# Mutational analysis of a nanobody against a DUF2442 domain protein

## The starting design and its pose

The target was a DUF2442 domain-containing protein from Chloroflexota, and the binder was a nanobody. Structures and outcomes alike were computed; no experiment stands behind either. Residues are numbered sequentially along each chain, not by an antibody scheme.

Target sequence: MLLAVVAVEVIGRYRVRLTFNDGVIKEIDFSKHWNKLFGPIFQPLRDPAFFAQVMLPRDSETIEWPNGADLAAEFLYEIGEPIPDPQQTMVAA

Starting nanobody: QVQLQESGGGLVQAGGSLRLSCAVSGIDVSGLRQYWYRQAPGKQRELVAIISISGQINYADSAKGRFTISRDNTKNTVYLQMDNLKPEDTAVYYCNARRNQAEYWGQGTQVTVSS

Predicted starting complex, target first:
């Protein structure tokens, strides 16, 4: 099974929420992971306005930024913090 | 037609090194996310290393500090340098490439590490 990102949402400064094709939802705070993103192509991500332009191109299995910086879905899955099952969290108080 | 061909496997003593190559034809490696997987007998295939289209690299914990993935766009080839090899690294190593919905696999190359 090919792991793929099927949705991306910017949820704060350097923070994204990702939905994967297995239904798992994860959040990443990229301010905690700059040391894992090597090379000059990733330096613009430190600008919050540029970071917020992250996109999931049509038919792509993962996210990229307008300068072509991309990250493998498997990497994102590994560093992502899991989000509780939305169905369970819908149980209102 | 896209083809991936691994080479560089073989028998090596523990502590030794090997460099695996994945030669790609039919498509430019510069447009592909490239992966190395391995599968030992009786075990599930496991991810070893990734290099993204833009060059972001990630390693499995078992490979960190010992293995290095790299890509040479002019030779249309991806490499896995494996240093300080251990008997538990014995497996068939597969290169894999992805672009959008397409996925391509090599046939694999055997790596055997003797104690």
């Amino acid at each position: 099974m090919l792991l793929a990102v099927v949705a991306v949402e910017v949820i704060g400064r350097y923070r994204v929420r990702l939905t994967f094709n297995d239904g798992v939802i994860k959040e990443i705070d990229f301010s905690k992971h700059w040391n894992k993103l090597f090379g000059p192509i990733f330096q613009p991500l430190r600008d919050p306005a540029f970071f917020a332009q992250v996109m999931l191109p049509r038919d792509s299995e993962t996210i990229e930024w307008p300068n072509g910086a991309d990250l493998a879905a498997e990497f994102l899955y590994e560093i992502g913090e899991p989000i509780p099952d939305p169905q369970q969290t819908m149980v209102a108080a | 037609q896209v083809q991936l061909q691994e080479s560089g496997g073989g028998l090596v003593q523990a502590g030794g090194s090997l460099r695996l190559s994945c030669a790609v034809s039919g498509i430019d490696v510069s447009g592909l996310r490239q992966y190395w997987y391995r599968q030992a007998p009786g075990k599930q295939r496991e991810l070893v290393a990734i290099i993204s289209i833009s060059g972001q690299i990630n390693y499995a914990d078992s490979a960190k500090g010992r293995f290095t993935i790299s890509r040479d766009n002019t030779k249309n080839t991806v490499y896995l340098q494996m240093d300080n090899l251990k008997p538990e690294d014995t497996a068939v190593y597969y290169c894999n490439a992805r672009r959008n919905q397409a996925e391509y696999w090599g046939q694999g190359t055997q790596v055997t590490v003797s104690s």

The modelled site on the target was rich in acid, with Asp59, Glu61, Glu64, Asp70, Glu74 and Glu78 spread around a greasy patch that included Leu2, Ile41, Phe42, Leu71, Ala72 and Phe75. All three CDRs of the nanobody took part. In CDR1, Arg33 formed salt bridges with Glu61 and Asp70, while Tyr35 hydrogen-bonded to Glu74. In CDR2, Ser52, Ile53 and Ser54 gathered around Asp70, Gln56 lay against Phe42, Leu71 and Phe75, and Asn58 reached Glu78. In CDR3, Arg98 paired with Glu74, and Asn100 rested on Asp59. Each trial below altered the template, meaning the best design so far.

## Trial 1: p.Ser52Tyr/p.Gln56Ser/p.Asn100Arg

Trial 1 placed Tyr at 52, Ser at 56 and Arg at 100. Together they were predicted to diminish binding greatly, so the template stayed unchanged. Ser52 had hydrogen-bonded to Asp70, Gln56 had covered the greasy patch and Asn100 had touched Asp59; the variant had no reliably placed interface. Tyr52 may simply have been too large for a site where a small serine sat, but the three effects cannot be separated.

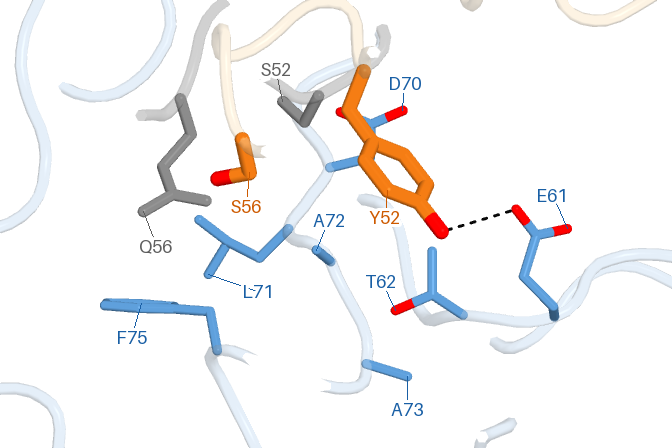
Close-up of p.Ser52Tyr and p.Gln56Ser beside target residues Asp70, Leu71, Ala72 and Phe75, with the old side chains in gray, the new ones in orange and the target's residues in blue. In every panel, a dashed line is a polar contact in that particular model; the description keeps to bonds found in a majority of the models.

## Trial 2: p.Arg33Leu/p.Tyr35Gly/p.Ile53Met

Trial 2 combined Leu33 and Gly35 in CDR1 with Met53 in CDR2. Predicted affinity was essentially unchanged, and the template was kept. Leu33 lost the salt bridges to the target's Glu61 and Asp70, and Gly35 lost the contact with Glu74. Met53 kept its backbone hydrogen bond to Asp70 and added side-chain contact there. New contacts from Tyr37 to Leu2 and from Gln101 to Asp59 and Glu61 may have offset the lost charge pairing.

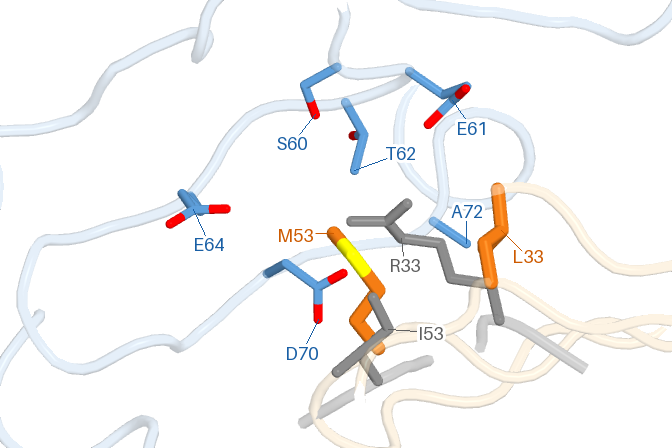
Close-up of p.Arg33Leu and p.Ile53Met beside target residues Glu61, Thr62, Glu64 and Asp70.

## Trial 3: p.Ser52Asp

In trial 3, Asp replaced Ser52 alone. The predicted effect was strongly negative, and the template stood. Ser52 had hydrogen-bonded to both the side chain and the backbone of the target's Asp70; with Asp52, no dependable pose emerged. The likely reason is charge: the mutation set one acid against another.

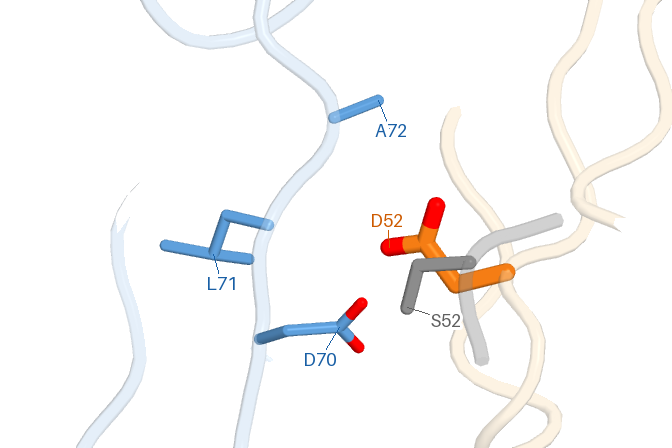
Close-up of p.Ser52Asp beside target residues Asp70, Leu71 and Ala72.

## Trial 4: p.Ile50Trp/p.Ser52Asn/p.Ser54Pro

Trial 4 changed three CDR2 residues, to Trp50, Asn52 and Pro54. The modelled interaction became far weaker, and the template was retained. Ile50 had lain against Ala72 and Glu74, while Ser52 and Ser54 had both bonded to Asp70. None of these contacts could be placed with confidence afterwards. Proline has no hydroxyl with which to replace serine's side-chain bonds, which may have contributed, though the trial does not isolate it.

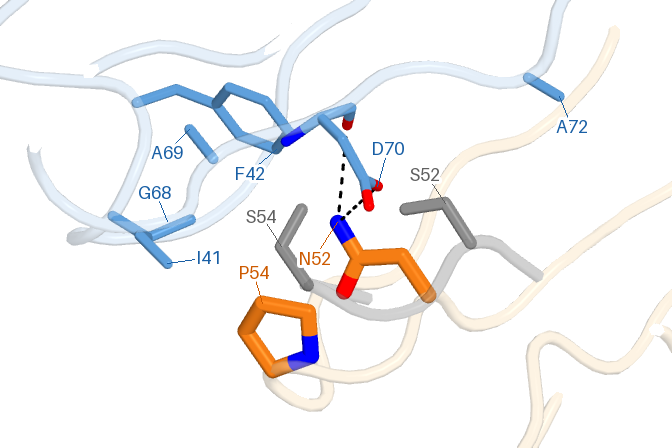
Close-up of p.Ser54Pro and p.Ser52Asn beside target residues Ile41, Phe42, Ala69 and Asp70.

## Trial 5: p.Ser52Gly/p.Asn100Asp

Trial 5 paired Gly52 in CDR2 with Asp100 in CDR3. Predicted affinity was much lower, leaving the template as it was. Gly52 had no side chain to bond Asp70, and Asp100 brought a negative charge towards the target's Asp59 and Glu61, where neutral Asn100 had sat. Either change could plausibly have hurt; the model gave no trustworthy pose from which to judge.

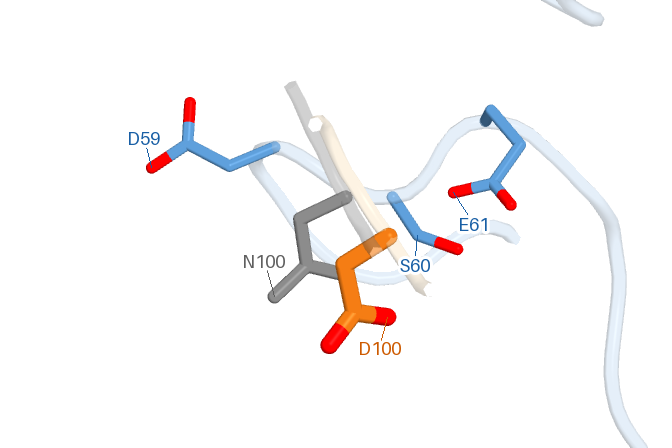
Close-up of p.Asn100Asp beside target residues Asp59, Ser60 and Glu61.

## Trial 6: p.Gln56Ser/p.Asn100Arg

Trial 6 repeated Ser56 and Arg100 from trial 1, now without Tyr52. The pair was still predicted to diminish binding greatly, and the template did not change. Tyr52 was therefore not needed for the poor result. Serine is shorter than glutamine and probably covered less of Phe42, Leu71 and Phe75. Arg100 had a charge suited to nearby acids, yet that did not rescue the pair.

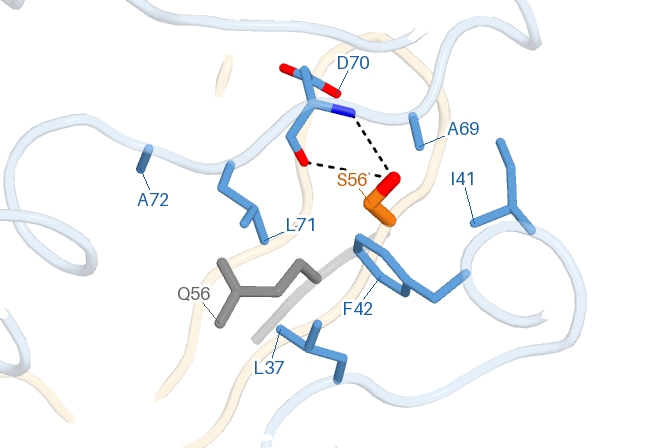
Close-up of p.Gln56Ser beside target residues Phe42, Asp70, Leu71, Ala72 and others nearby.

## Trial 7: p.Ser54Pro/p.Tyr59Asp/p.Arg98Glu

Trial 7 introduced Pro54 and Asp59 in CDR2 and Glu98 in CDR3. The predicted effect was again strongly negative, and the template was kept. The nanobody's Tyr59 had made no steady contact, but Ser54 had held Asp70, and Arg98 had paired with Glu74. Reversing the charge at 98 in an acidic neighbourhood is a plausible cause, although Pro54 was present too.

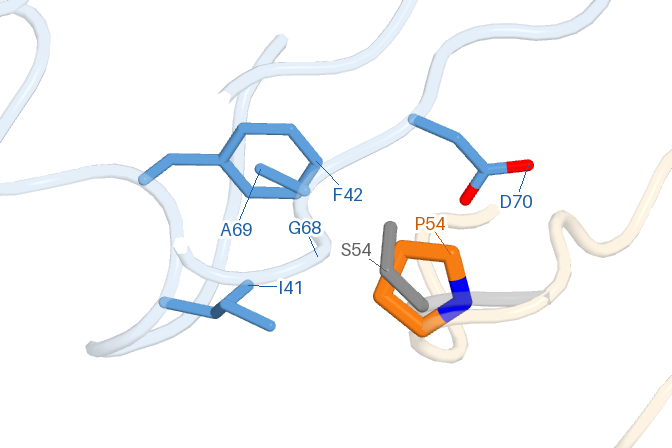
Close-up of p.Ser54Pro, with the variant laid onto the earlier design's pose, beside target residues Ile41, Phe42, Gly68, Ala69 and Asp70.

## Trial 8: p.Ser52Thr/p.Asn58Gln/p.Arg99Lys

Trial 8 brought Thr52 and Gln58 into CDR2 and Lys99 into CDR3. This set was predicted to boost binding, and all three mutations entered the template. Thr52 kept a hydrogen bond to Asp70 and gained contact with Leu71 and Ala72. Gln58 kept Phe75 and Glu78 while adding Glu74; Lys99 touched nothing steadily. The slightly larger CDR2 side chains may have covered the target better, even though Tyr35 lost its firm hold on Glu74. Credit belongs to the set.

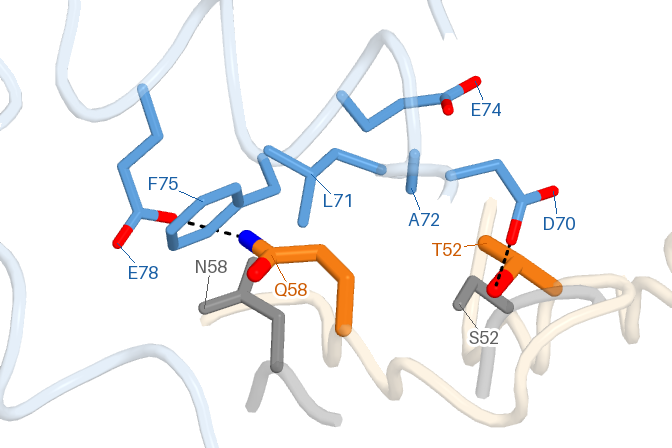
Close-up of p.Ser52Thr and p.Asn58Gln beside target residues Asp70, Leu71, Ala72, Glu74, Phe75 and Glu78.

## Trial 9: p.Tyr35Trp/p.Ser54Thr

Trial 9 placed Trp at 35 and Thr at 54. The modelled interaction weakened greatly, and the template was unchanged. Tyr35 by then only grazed Glu61 and Glu74, whereas Ser54 contacted Ile41, Ala69 and Asp70. Both replacements were bulkier, so crowding is a reasonable suspicion, but no settled pose confirmed it.

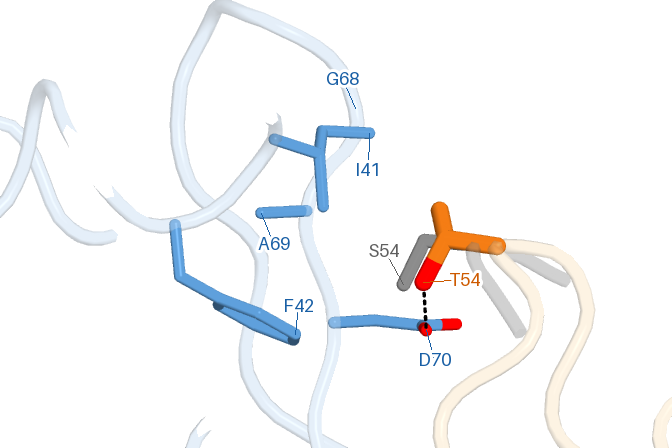
Close-up of p.Ser54Thr beside target residues Ile41, Phe42, Gly68, Ala69 and Asp70.

## Trial 10: p.Ile53Val/p.Tyr59Phe

Trial 10 made two conservative CDR2 changes, Val53 and Phe59. Predicted affinity was lower, and neither was adopted. Val53 kept the backbone hydrogen bond to Asp70, and Phe59 lost only a glancing contact with Glu78. Elsewhere, Thr52 lost Leu71 while Asn100 regained Asp59. These small shifts do not clearly explain the decline.

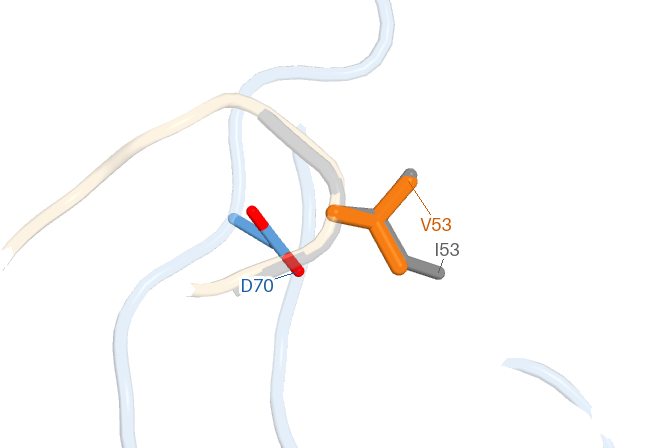
Close-up of p.Ile53Val beside target residue Asp70.

## Trial 11: p.Tyr35Gly

In trial 11, Gly replaced Tyr35 alone. The mutation was predicted to boost binding and joined the template. Little was given up at the site itself, since Tyr35 had only grazed Glu61 and Glu74. Asn100 regained Asp59 and Trp105 reached Leu2, although Ile50 lost Ala72. Removing a bulky ring that contributed little may have let its neighbours settle better.

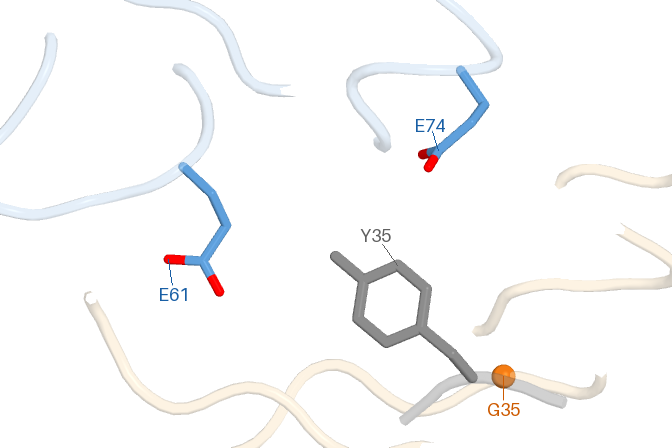
Close-up of p.Tyr35Gly beside target residues Glu61 and Glu74.

## Trial 12: p.Gly55Leu/p.Gln101Val

Trial 12 combined Leu55 in CDR2 with Val101 in CDR3. Predicted affinity was higher, and both mutations were carried forward. Gln101 had hydrogen-bonded to the target's Asp59; Val101 still touched that residue and bonded to it backbone to backbone, a link that needs no polar side chain. Leu55 made no steady contact, while Ser54 gained Ile41. The pair's shares remain unresolved.

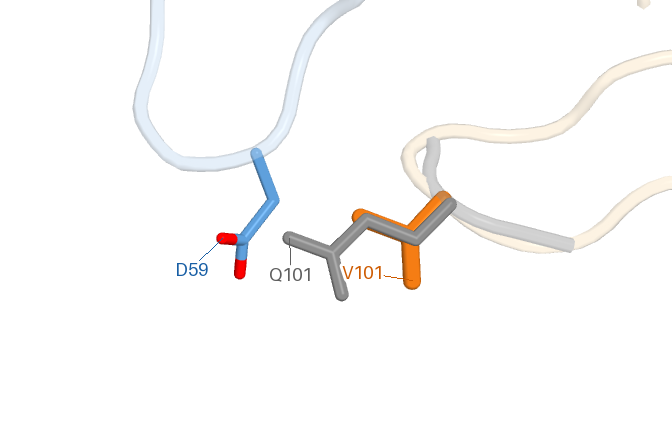
Close-up of p.Gln101Val beside target residue Asp59.

## Trial 13: p.Gln56Tyr/p.Asn100Phe

Trial 13 put aromatic residues at 56 and 100. The predicted effect was strongly negative, and the template remained in place. Gln56 had covered Phe42, Leu71 and Phe75 while its side chain bonded to the backbone of Ala72, and Asn100 had rested on Asp59. Two large rings may have been too bulky here; no firm pose survived to show which mattered.

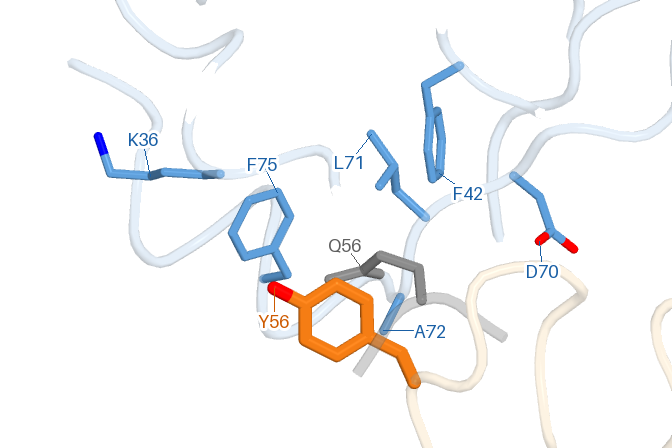
Close-up of p.Gln56Tyr beside target residues Phe42, Asp70, Leu71, Ala72 and Phe75.

## Trial 14: p.Arg98Ser/p.Asn100Ala

Trial 14 shortened two CDR3 side chains, to Ser98 and Ala100. Binding was predicted to diminish greatly, and the template was kept. In the template, Arg98 lay against Leu2, formed a salt bridge with Glu61 and bonded to the backbone of Leu3. Serine carries no positive charge to answer Glu61, a probable but unisolated part of the loss.

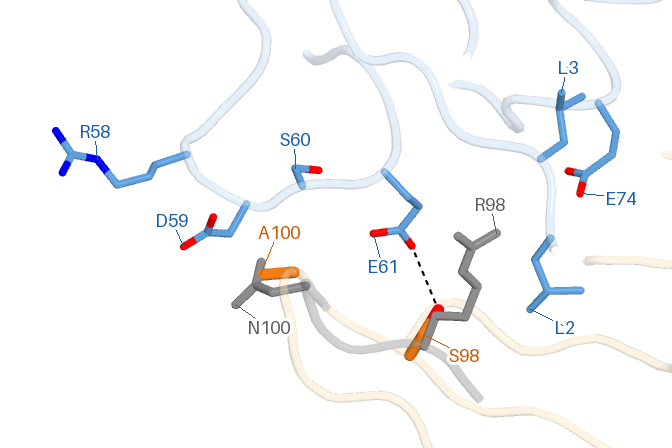
Close-up of p.Arg98Ser and p.Asn100Ala beside target residues Leu2, Leu3, Asp59, Glu61 and Glu74.

## Trial 15: p.Arg33Lys/p.Ser54Val/p.Arg98Tyr

Trial 15 introduced Lys33, Val54 and Tyr98, one in each CDR. The modelled interaction became much weaker, and none was adopted. Arg33 had paired with Glu61, Glu64 and Asp70, Ser54 had bonded to Asp70, and Arg98 had paired with Glu61. Lys33 preserved its charge, but Val54 lost a hydroxyl and Tyr98 a positive charge, so the latter two are the likelier culprits.

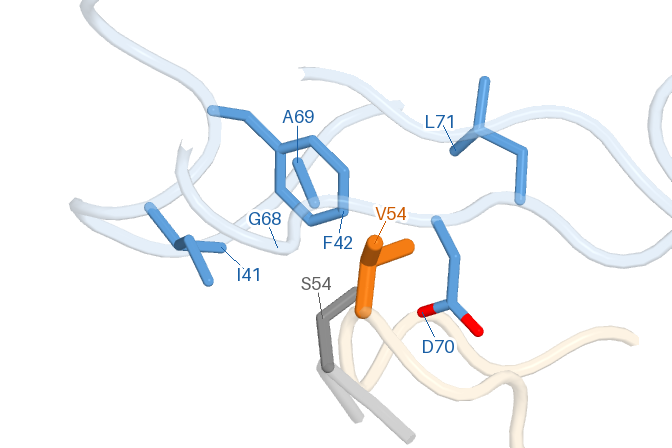
Close-up of p.Ser54Val, with the variant laid onto the earlier design's pose, beside target residues Ile41, Phe42, Ala69, Asp70 and Leu71.

## Trial 16: p.Ile50Phe

In trial 16, Phe replaced Ile50 alone. Predicted affinity fell sharply, and the template stood. Ile50 had rested on Glu74; Phe50 lay on Ala72 instead. That exchange hardly accounts for so large a drop, though the bulkier ring may have disturbed the fit in ways the contacts do not show.

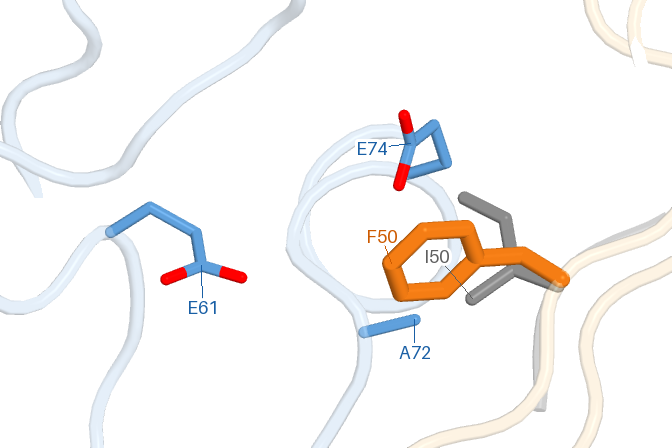
Close-up of p.Ile50Phe beside target residues Glu61, Ala72 and Glu74.

## Trial 17: p.Arg98Lys

In trial 17, Lys replaced Arg98 alone. The predicted effect was neutral, and the template was not changed. Lys98 still lay against Leu2 and Glu61, but the salt bridge and the bond to the backbone of Leu3 were no longer seen. Retaining a positive charge near the acids may explain why so little changed.

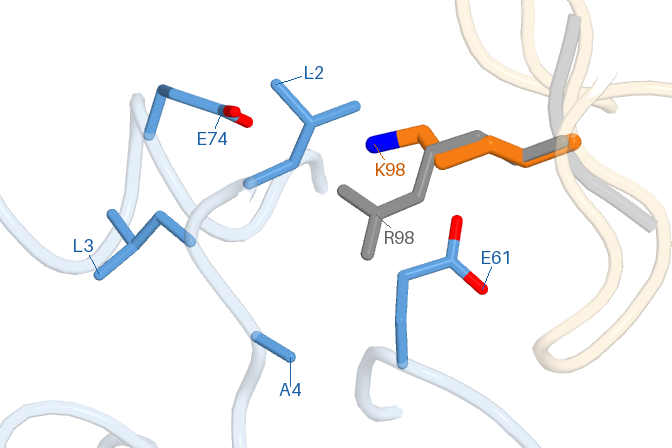
Close-up of p.Arg98Lys beside target residues Leu2, Leu3, Glu61 and Glu74.

## The final design

The best design overall was the template established in trial 12, carrying p.Tyr35Gly/p.Ser52Thr/p.Gly55Leu/p.Asn58Gln/p.Arg99Lys/p.Gln101Val. Its predicted affinity was far higher than that of the starting design, and its interface was modelled with confidence.

Final nanobody: QVQLQESGGGLVQAGGSLRLSCAVSGIDVSGLRQGWYRQAPGKQRELVAIITISLQIQYADSAKGRFTISRDNTKNTVYLQMDNLKPEDTAVYYCNARKNVAEYWGQGTQVTVSS

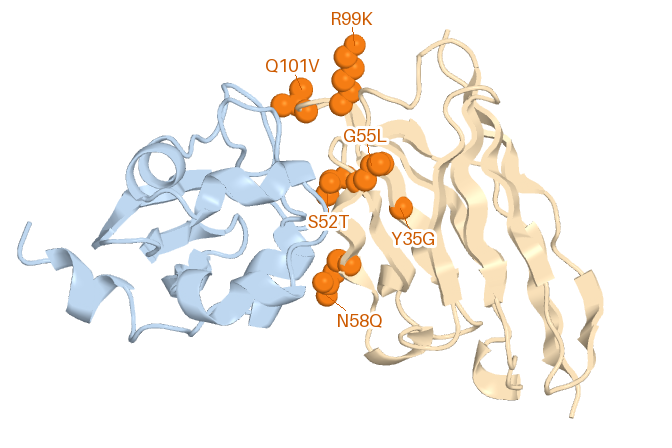
The whole final complex, with the target in pale blue, the binder in pale orange and the side chains that differ from the start as orange spheres.

## What this target wants from a binder

The predictions favored a binder that answers the target's acids without crowding them. Around Asp70, position 52 suited a small hydroxyl side chain: threonine belonged to an improving set, while aspartate alone was strongly unfavorable. Ser54 is best left alone, since proline, threonine and valine all appeared in failing sets, though never singly. At position 53 the bond to Asp70 came from the backbone, and it persisted with methionine or valine.

Over the greasy patch, Gln56 appeared well matched in length and polarity; serine and tyrosine occurred only in failing pairs or sets. Gln58 reached Glu74, Phe75 and Glu78 as part of an improving set. Ile50 should stay aliphatic, as phenylalanine alone was costly.

Near Leu2 and Glu61, position 98 called for positive charge: lysine matched arginine, whereas glutamate, serine and tyrosine fell in failing combinations. Arg33 made several salt bridges, but its importance is unsettled, because a set containing leucine there held level. Asn100 is prudent to keep, as every replacement sat in a failing combination. Valine at 101 was compatible with a backbone link to Asp59, and position 35 favored glycine over tyrosine.

The main things to avoid are added negative charge facing the acids and bulky rings at tightly packed CDR2 positions.